Target, superoxide dismutase (the sequence may be one domain of it): MTFQLPELSYDYDALEPHIDSLTMEIHHSKHHAGYTSKLNAAIKDTEMEGKTIEDLLENYSDNPAVRNNGGGFWNHRFFWNLMCPGGGGSPDSELLVAIESAFGSFDNMKSEFAKAAMTRFGSGWAWLCVDSGGSLFICSTANQDNPLMDKSGTPILGIDVWEHAYYKKYGPGRGDYINAWWNVVDWPAVTTLFNSAN
Starting binder, 87 residues: QLSEDEIDELEARLNRRFERFFEGKGRYFSPEAQEKLFAFWFSLVVTILSAFAGDPEAYARNLAAFFRFIRTLSPEELALFLSLLAE

In silico complex, binder last:
Amino acid sequence: MTFQLPELSYDYDALEPHIDSLTMEIHHSKHHAGYTSKLNAAIKDTEMEGKTIEDLLENYSDNPAVRNNGGGFWNHRFFWNLMCPGGGGSPDSELLVAIESAFGSFDNMKSEFAKAAMTRFGSGWAWLCVDSGGSLFICSTANQDNPLMDKSGTPILGIDVWEHAYYKKYGPGRGDYINAWWNVVDWPAVTTLFNSAN
Amino acid sequence: QLSEDEIDELEARLNRRFERFFEGKGRYFSPEAQEKLFAFWFSLVVTILSAFAGDPEAYARNLAAFFRFIRTLSPEELALFLSLLAE
């Protein structure tokens, strides 16, 4: 066994009313746990055993089990770590300057991000990433794919737009979910990732 | 009723079907038609998921919402969107 289901740094009800506690419990204890156990099964008794998740995603994502279950493992860990109770507000300092440089304003960045999340038809993720030149860009990926797999950029924020991420509270209302999610974003954590990518 | 793992697989399968339809046909629709297609699909998926998750009140609400939505479609739009299920 190489990977373990990461513990949340907050209780399942800590993101209420924006993400309901039932969704958080199922999403973490069932979906993320499932990706974790299937990833371990896929790498057992292979040369992949003992490698970091980043190595697996960058170098072994042609293996469908690693792509789906490794992507699912990494994506959900990333997602939990960039949310917090009492989150929201806005970025500051050099991250805000970078956002303004790339998108014109924080509001424009949020608008473009929401558009990427809404137009990811089907299951997937939308991302805010740092490119090799240090500039910010927005993208989306299908299923459990992420920017590490194609080395397109370093993600610093992501939203899960699979239906299981929102449908129990929001029904078909992905837009309402996205609007609520801004209130739980941990901008200090995003800023830390931004600084590390530069 | 399906387990959460089985619901996850169903969700993935449904959305792979939609992605193929969108890339093959839906992406060429007008922006207005794409929005209707998206609304159609989201409503259908959550109805199906709630049917198998053992939540009859959510299923009834989602099913009613789905039928209210499809009543707003022209016969041509409905036939086109339902062809998604044939692929």
């Amino acid at each position: 066994m190489t990977f373990q289901l990461p513990e949340l740094s907050y209780d399942y009800d800590a993101l209420e009313p924006h993400i309901d506690s039932l969704t958080m419990e199922i999403h973490h204890s069932k979906h993320h746990a499932g990706y974790t156990s299937k990833l371990n099964a896929a790498i057992k008794d292979t040369e992949m055993e003992g490698k970091t998740i980043e190595d697996l995603l960058e170098n072994y994502s042609d293996n469908p089990a690693v792509r789906n279950n490794g992507g699912g493992f990494w994506n959900h860990r990333f997602f939990w770590n960039l949310m917090c109770p009492g989150g929201g507000g806005s970025p500051d300092s050099e991250l805000l300057v970078a956002i303004e440089s790339a998108f014109g304003s924080f509001d424009n960045m949020k608008s473009e991000f929401a558009k990427a999340a809404m137009t990811r038809f089907g299951s997937g993720w939308a991302w805010l990433c740092v490119d090799s030149g240090g500039s910010l860009f927005i993208c989306s990926t299908a299923n459990q794919d992420n920017p590490l797999m194609d080395k397109s950029g370093t993600p610093i924020l992501g939203i899960d737009v699979w239906e299981h991420a929102y449908y129990k509270k929001y029904g078909p209302g992905r837009g309402d979910y996205i609007n609520a999610w801004w209130n739980v974003v941990d901008w200090p954590a995003v800023t830390t990732l931004f600084n590390s990518a530069n | 009723q399906l387990s959460e793992d089985e619901i996850d697989e169903l969700e993935a399968r449904l959305n792979r079907r939609f992605e193929r339809f969108f890339e093959g046909k839906g992406r060429y629709f007008s922006p207005e038609a794409q929005e209707k297609l998206f609304a159609f699909w989201f409503s259908l998926v959550v109805t199906i998921l709630s049917a198998f998750a053992g939540d009859p009140e959510a299923y009834a609400r989602n099913l009613a919402a789905f039928f209210r939505f499809i009543r707003t479609l022209s016969p041509e739009e409905l036939a086109l969107f339902l062809s998604l299920l044939a692929e």

Every structure and every verdict on binding below is a computer prediction; no laboratory measurement of affinity supports any of them.

The first candidate carries a single replacement, Asp5 to Asn, near the start of the binder's helix 1. In the parent sequence, here the starting design, Asp5 has no steady contact with the target. Predicted binding is essentially unchanged, so the parent stays as it is. Asn5 finds no steady partner either, although the binder's Phe18 now also touches the target's Gly122. The likely reason for the flat result is that this side chain has little to do with the target in either form.

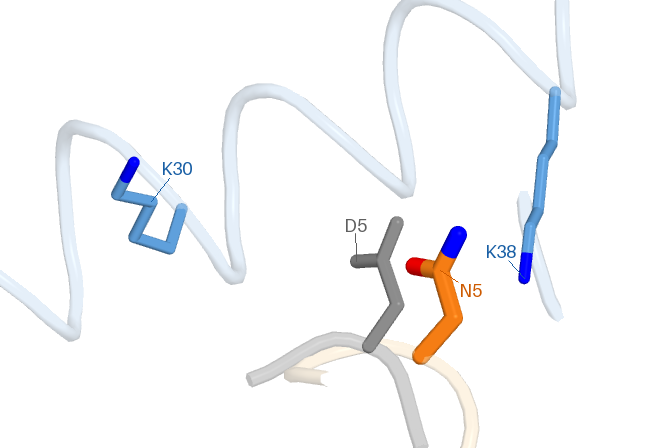
Close-up of Asp5 to Asn, with the old side chain in gray, the new one in orange and the target's Lys30 and Lys38 in blue. Dashes in these pictures mark polar contacts in a single prediction; the discussion ignores those that don't recur across predictions.

The next candidate changes Phe38 to Ala in helix 2 of the binder. Phe38 lies against the target's Phe121, a loop residue that several binder side chains share. The replacement is predicted to improve binding, and Ala38 enters the parent sequence. The small methyl group still touches Phe121. Perhaps a large ring is more than this spot needs, but the listed contacts hardly change and don't explain the gain.

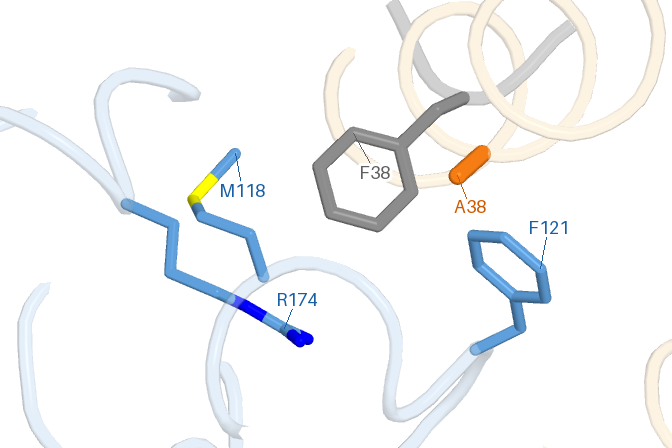
Close-up of Phe38 to Ala, with the target's Met118, Phe121 and Arg174.

At position 12 in helix 1, Ala becomes Met. Ala12 rests against the target's Trp162. The candidate scores level with its parent, which is kept. Met12 still meets Trp162, and nearby the binder's Glu11 picks up a hydrogen bond to the target's Ser123. A longer nonpolar side chain is compatible with the tryptophan, but here it seems to add too little to shift the prediction.

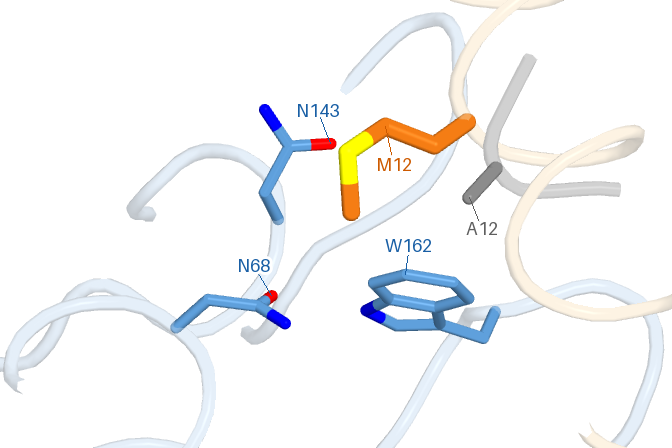
Close-up of Ala12 to Met, with the target's Asn68, Asn143 and Trp162.

Ser50 to Ile is a helix 2 replacement. The serine only grazes the target's Tyr167. By the score, this candidate is inferior to the parent sequence, which remains in place. Ile50 does make fuller contact with Tyr167, yet two hydrogen bonds disappear elsewhere: binder Asp8 to target His164, and binder Asn15 to target Ser123. One plausible reading is that the extra nonpolar contact doesn't repay those polar losses.

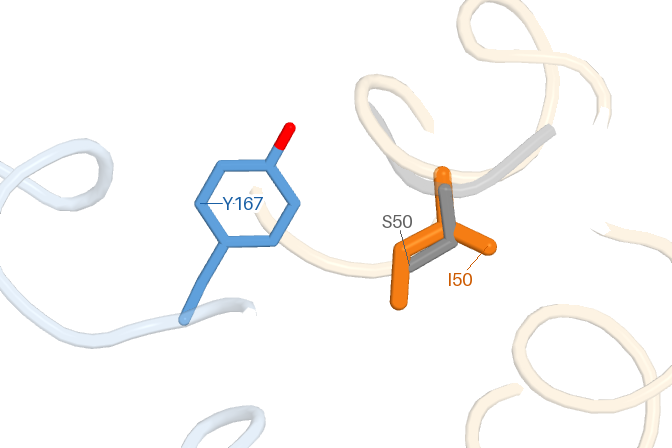
Close-up of Ser50 to Ile, with the target's Tyr167.

Two helix 1 replacements come together in the next candidate: Phe18 to His and Phe22 to Ile. Both phenylalanines lie against the target's Phe121. The pair is a poorer predicted binder, and both phenylalanines stay in the parent. His18 and Ile22 each still touch Phe121, so the contact list alone doesn't account for the drop. Histidine is more polar than phenylalanine and isoleucine has no aromatic ring, which may make both weaker partners for Phe121; the test can't divide the loss between them.

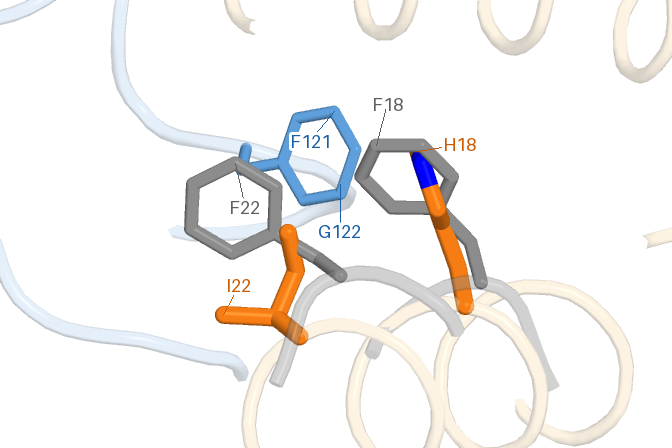
Close-up of Phe18 to His and Phe22 to Ile, with the target's Phe121 and Gly122.

Val45 to Lys puts a charged side chain in helix 2. Val45 packs against the target's Glu163. The candidate is a better predicted binder, and Lys45 joins the parent sequence. The lysine forms a salt bridge with Glu163 and hydrogen bonds to Ser123 and to the backbone of Phe121, all on the target. Around it, binder Glu11 gains a hydrogen bond to Ser123 but gives up its contacts with His164, while Asn15 loses its hydrogen bond to Glu163. The target's Arg174 is also close, a like charge, but the attraction to Glu163 probably outweighs it.

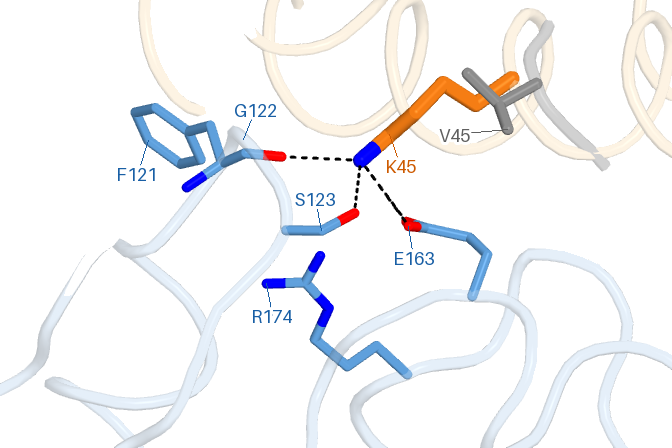
Close-up of Val45 to Lys, with the target's Phe121, Gly122, Ser123, Glu163 and Arg174.

Glu11 to Leu comes next, in helix 1. Glu11 touches the target's Ser123, Trp162 and Glu163, with hydrogen bonds to Ser123 and to the backbone of Glu163, but its negative charge sits close to that of Glu163. Replacing it is predicted to improve binding, so Leu11 is carried forward. Leu11 keeps the contacts with Trp162 and Glu163 and gives up the hydrogen bonds. A nonpolar side chain probably suits the face of Trp162 better than a charged one.

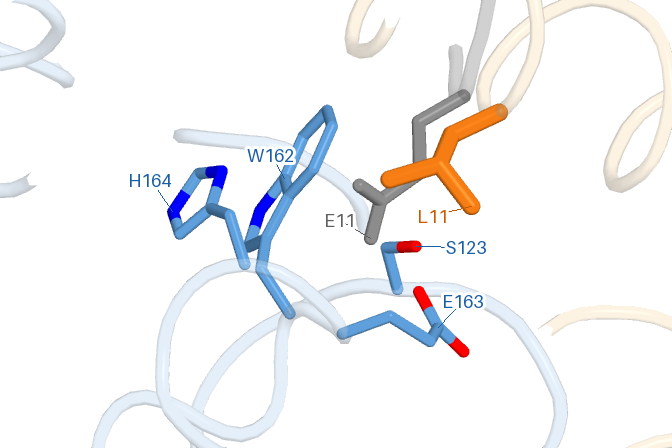
Close-up of Glu11 to Leu, with the target's Ser123, Trp162, Glu163 and His164.

The following candidate pairs Leu11 to Pro in helix 1 with Ala38 to Trp in helix 2. In the parent sequence, Leu11 lies against the target's Trp162 and Glu163, and Ala38 against Phe121. The double replacement is predicted to impair binding severely, and neither change is kept. The model can't settle on a reliable placement for the binder, so there are no new contacts to interpret. Proline commonly disrupts a helix, which may contribute, but the share due to Trp38 is unknown.

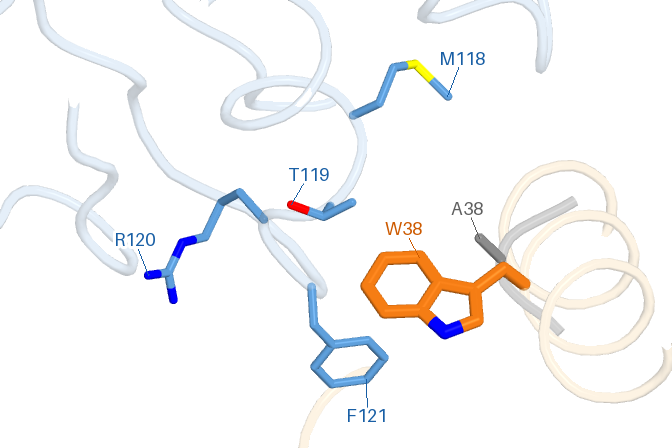
Close-up of Ala38 to Trp, with the target's Met118, Thr119, Arg120 and Phe121.

Ala12 to Met returns, now on a parent with Leu11 beside it and together with Asp55 to Met in the loop after helix 2. Neither Ala12 nor Asp55 has a steady target contact in this parent. The candidate is superior by the score, and both methionines enter the parent sequence. Met12 meets the target's Asn143 and Trp162, and Met55 meets Tyr167 and Lys168, while binder Ser43 loses its touch on Pro172. The added nonpolar contact is a reasonable explanation, though the test doesn't show how much each methionine brings.

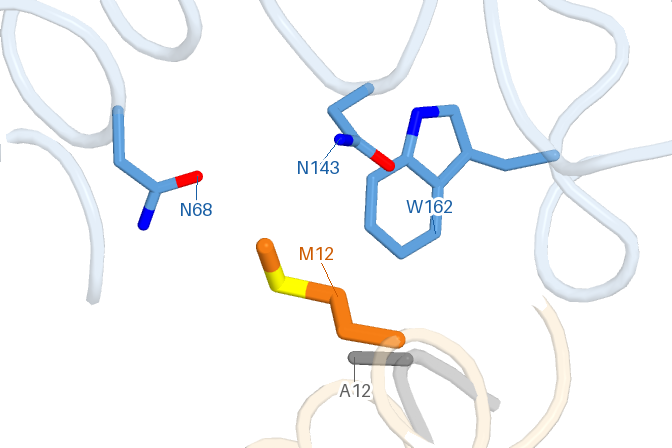
Close-up of Ala12 to Met, with the target's Asn68, Asn143 and Trp162.

In helix 2, Val46 to Ile adds one carbon to a side chain that touches the target's Glu163, Tyr167, Gly171 and Pro172. This candidate is a poorer predicted binder, and Val46 stays. Ile46 reaches the same four residues, so the contacts don't explain the result. Slight crowding by the larger side chain is possible.

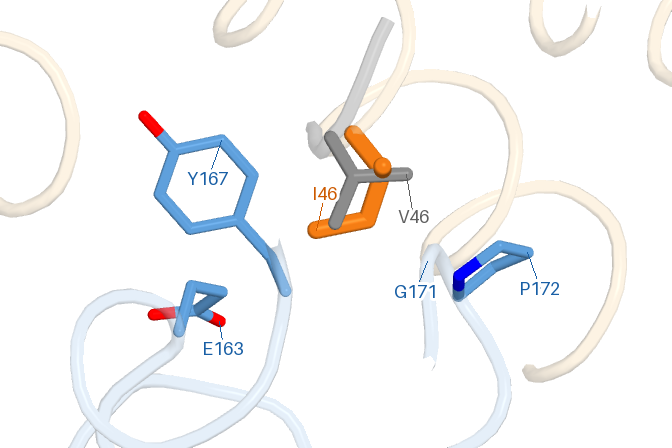
Close-up of Val46 to Ile, with the target's Glu163, Tyr167, Gly171 and Pro172.

Position 5 is then changed from Asp to Ser. In the current parent sequence, unlike the starting design, Asp5 makes a salt bridge with the target's Lys38. The prediction doesn't move in any meaningful way, and Asp5 is retained. Ser5 holds on to Lys38 through a hydrogen bond. It seems that the charge at this position contributes little to the predicted binding.

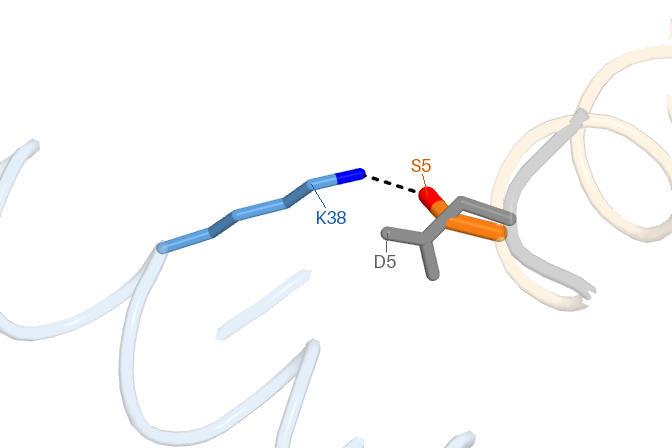
Close-up of Asp5 to Ser, with the target's Lys38.

Leu11 to Gln tests a polar but uncharged side chain in helix 1, where leucine touches the target's Trp162 and Glu163. The candidate is far inferior by the score, and Leu11 remains. Gln11 keeps both contacts and even adds hydrogen bonds to the backbone of Glu163 and His164; binder Arg61 also gains one to the backbone of Lys168. Those bonds evidently don't compensate in the prediction, perhaps because a polar side chain is less at home against Trp162 than leucine.

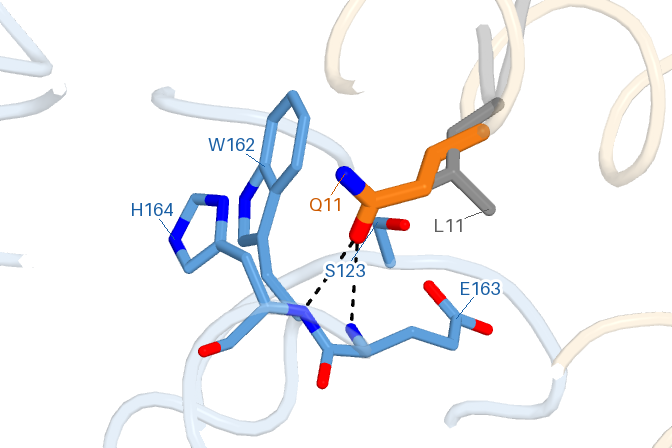
Close-up of Leu11 to Gln, with the target's Ser123, Trp162, Glu163 and His164.

Two helix 2 replacements follow in one candidate, Val46 to Thr and Ser50 to Ala. Val46 packs against the target's Glu163, Tyr167, Gly171 and Pro172, whereas Ser50 only brushes Tyr167. Together they are predicted to impair binding, so the parent sequence is unchanged. Thr46 loses Glu163 but keeps the other three, Ala50 still only brushes Tyr167, and binder Phe42 gains Pro172. Threonine's greater polarity may suit this mostly nonpolar contact less well, but the two effects aren't separated.

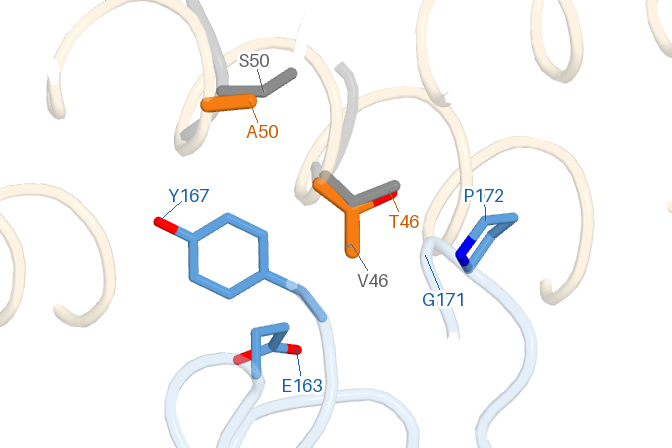
Close-up of Val46 to Thr and Ser50 to Ala, with the target's Glu163, Tyr167, Gly171 and Pro172.

The next candidate joins Phe18 to Gly in helix 1 with Phe42 to Arg in helix 2. Phe18 covers the target's Phe121; Phe42 touches Phe121 and Arg174. Predicted binding falls sharply, and both phenylalanines are kept. Gly18 barely reaches Phe121, and Arg42 meets only Arg174, while binder Glu19 and Trp41 move onto Phe121. Losing two aromatic side chains from around Phe121 is a likely cause, with the blame still shared.

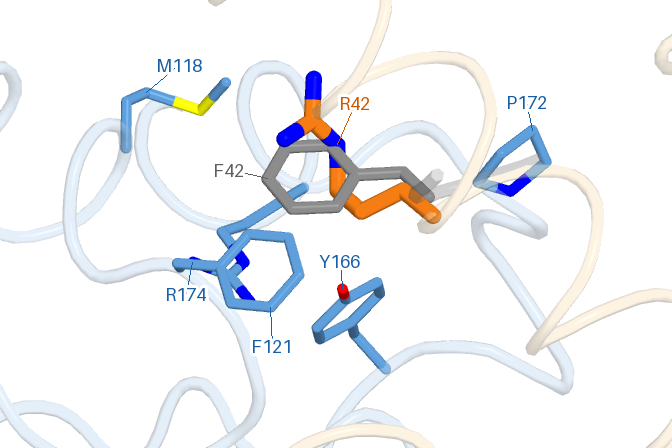
Close-up of Phe42 to Arg, with the target's Met118, Phe121, Tyr166, Pro172 and Arg174.

Asn15 to Asp changes a helix 1 side chain that touches the target's Gly122 and hydrogen-bonds to Ser123. This candidate is a much poorer predicted binder, and Asn15 stays in the parent sequence. Asp15 keeps those interactions and adds a hydrogen bond to the backbone of Ser123. What it also brings is a negative charge close to the target's Glu163, and that repulsion is the likeliest reason for the drop.

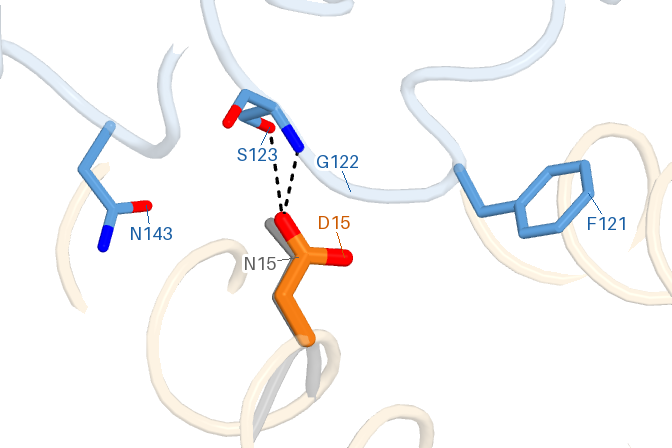
Close-up of Asn15 to Asp, with the target's Phe121, Gly122, Ser123 and Asn143.

Phe18 to Gly is now tried alone, again removing the ring that lies on the target's Phe121. The single replacement is predicted to impair binding by a wide margin, so Phe18 is retained. Gly18 has no steady target contact. Elsewhere, Lys45 loses its hydrogen bond to the backbone of Phe121, and Val46 loses Glu163. With no side chain to cover Phe121, the loss is easy to rationalize, and here it belongs to this position alone.

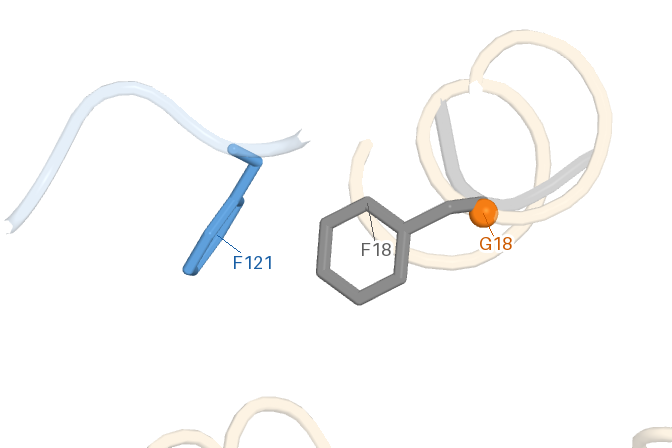
Close-up of Phe18 to Gly, with the target's Phe121.

Asp5 to Ser and Leu11 to Gln are then combined in helix 1. Asp5 pairs with the target's Lys38, and Leu11 lies on Trp162 and Glu163. The result is far inferior by the score, and neither replacement is taken up. Ser5 keeps a hydrogen bond to Lys38, and Gln11 again bonds to the backbone of Glu163 and His164, but Met55 loses Tyr167. Since the serine alone changes little and the glutamine alone costs a great deal, the glutamine probably accounts for most of the drop.

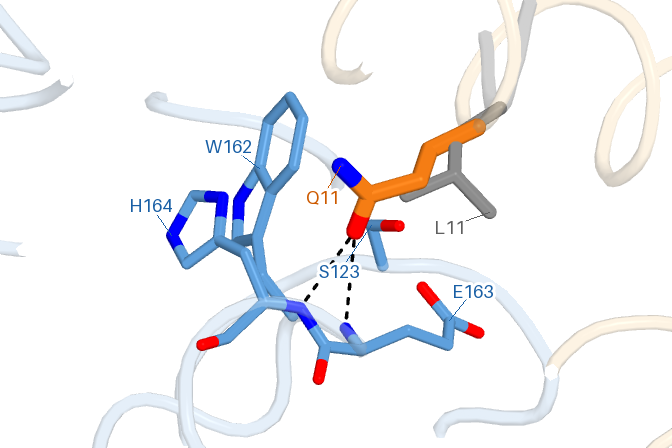
Close-up of Leu11 to Gln, with the target's Ser123, Trp162, Glu163 and His164.

Finally, Phe42 to Arg is tested alone in helix 2, where the phenylalanine touches the target's Phe121 and Arg174. It is a far poorer predicted binder, and Phe42 keeps its place. Arg42 only skims Met118, Tyr166, Pro172 and Arg174, and Met55 loses Tyr167. The lost aromatic contact with Phe121, and a second positive charge near Arg174, together offer a plausible reason.

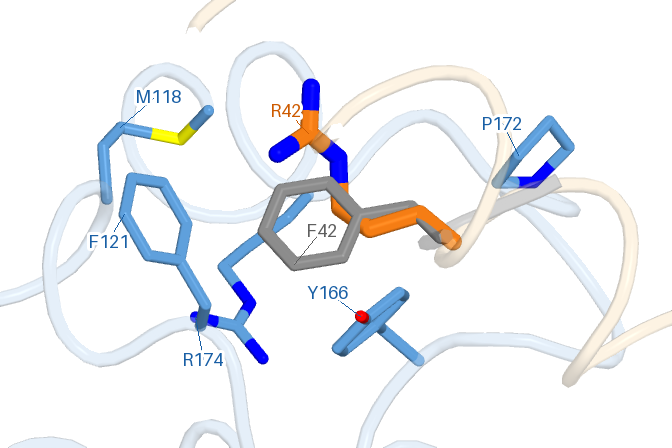
Close-up of Phe42 to Arg, with the target's Met118, Phe121, Tyr166, Pro172 and Arg174.

The overall best is therefore the parent sequence that gained Met12 and Met55. It differs from the starting design by Leu11, Met12, Ala38, Lys45 and Met55, and it is predicted to bind far better than that design.

Final binder: QLSEDEIDELLMRLNRRFERFFEGKGRYFSPEAQEKLAAFWFSLKVTILSAFAGMPEAYARNLAAFFRFIRTLSPEELALFLSLLAE

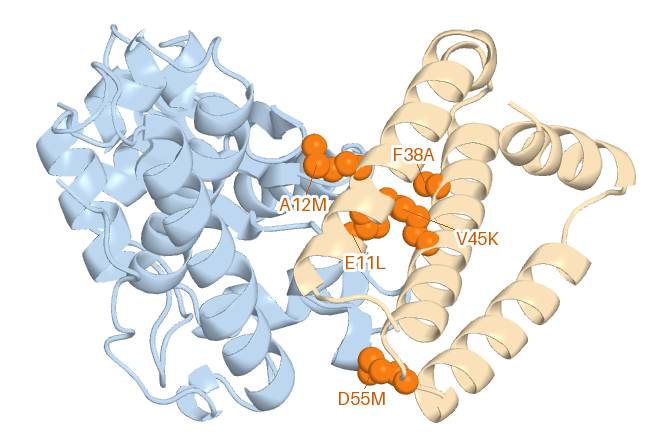
The whole final complex, with the target in pale blue, the binder in pale orange and the side chains that differ from the start as orange spheres.

The predictions favor a binder that covers the target's Phe121 with aromatic side chains. Phe18 and Phe42 carry this contact, and losing either is costly; Phe22 probably helps, though it was changed only alongside Phe18. Not every neighbor should be large, since alanine at 38 is preferred to phenylalanine.

Against the target's Trp162, position 11 wants a nonpolar side chain: leucine is favored over both glutamate and glutamine, even though those two form more hydrogen bonds. Methionines at 12 and 55 are favored as a pair, but Met12 alone made no difference in an earlier parent, and Met55 was never tested alone.

Near the target's Glu163, the predictions favor a positive charge at 45 and a neutral asparagine at 15. An added acid there is best avoided, as is an arginine at 42, close to Arg174. Position 46 is best left as valine, since isoleucine is predicted to be worse, and so is threonine when paired with Ala50. Isoleucine at 50 is also disfavored. Position 5 is tolerant: asparagine in the starting design and serine in a later parent each leave the prediction about where it was.

The broader lesson is that gaining a contact or a hydrogen bond doesn't guarantee a better prediction. What matters more here is whether the side chain's size, polarity and charge suit the target residues beside it.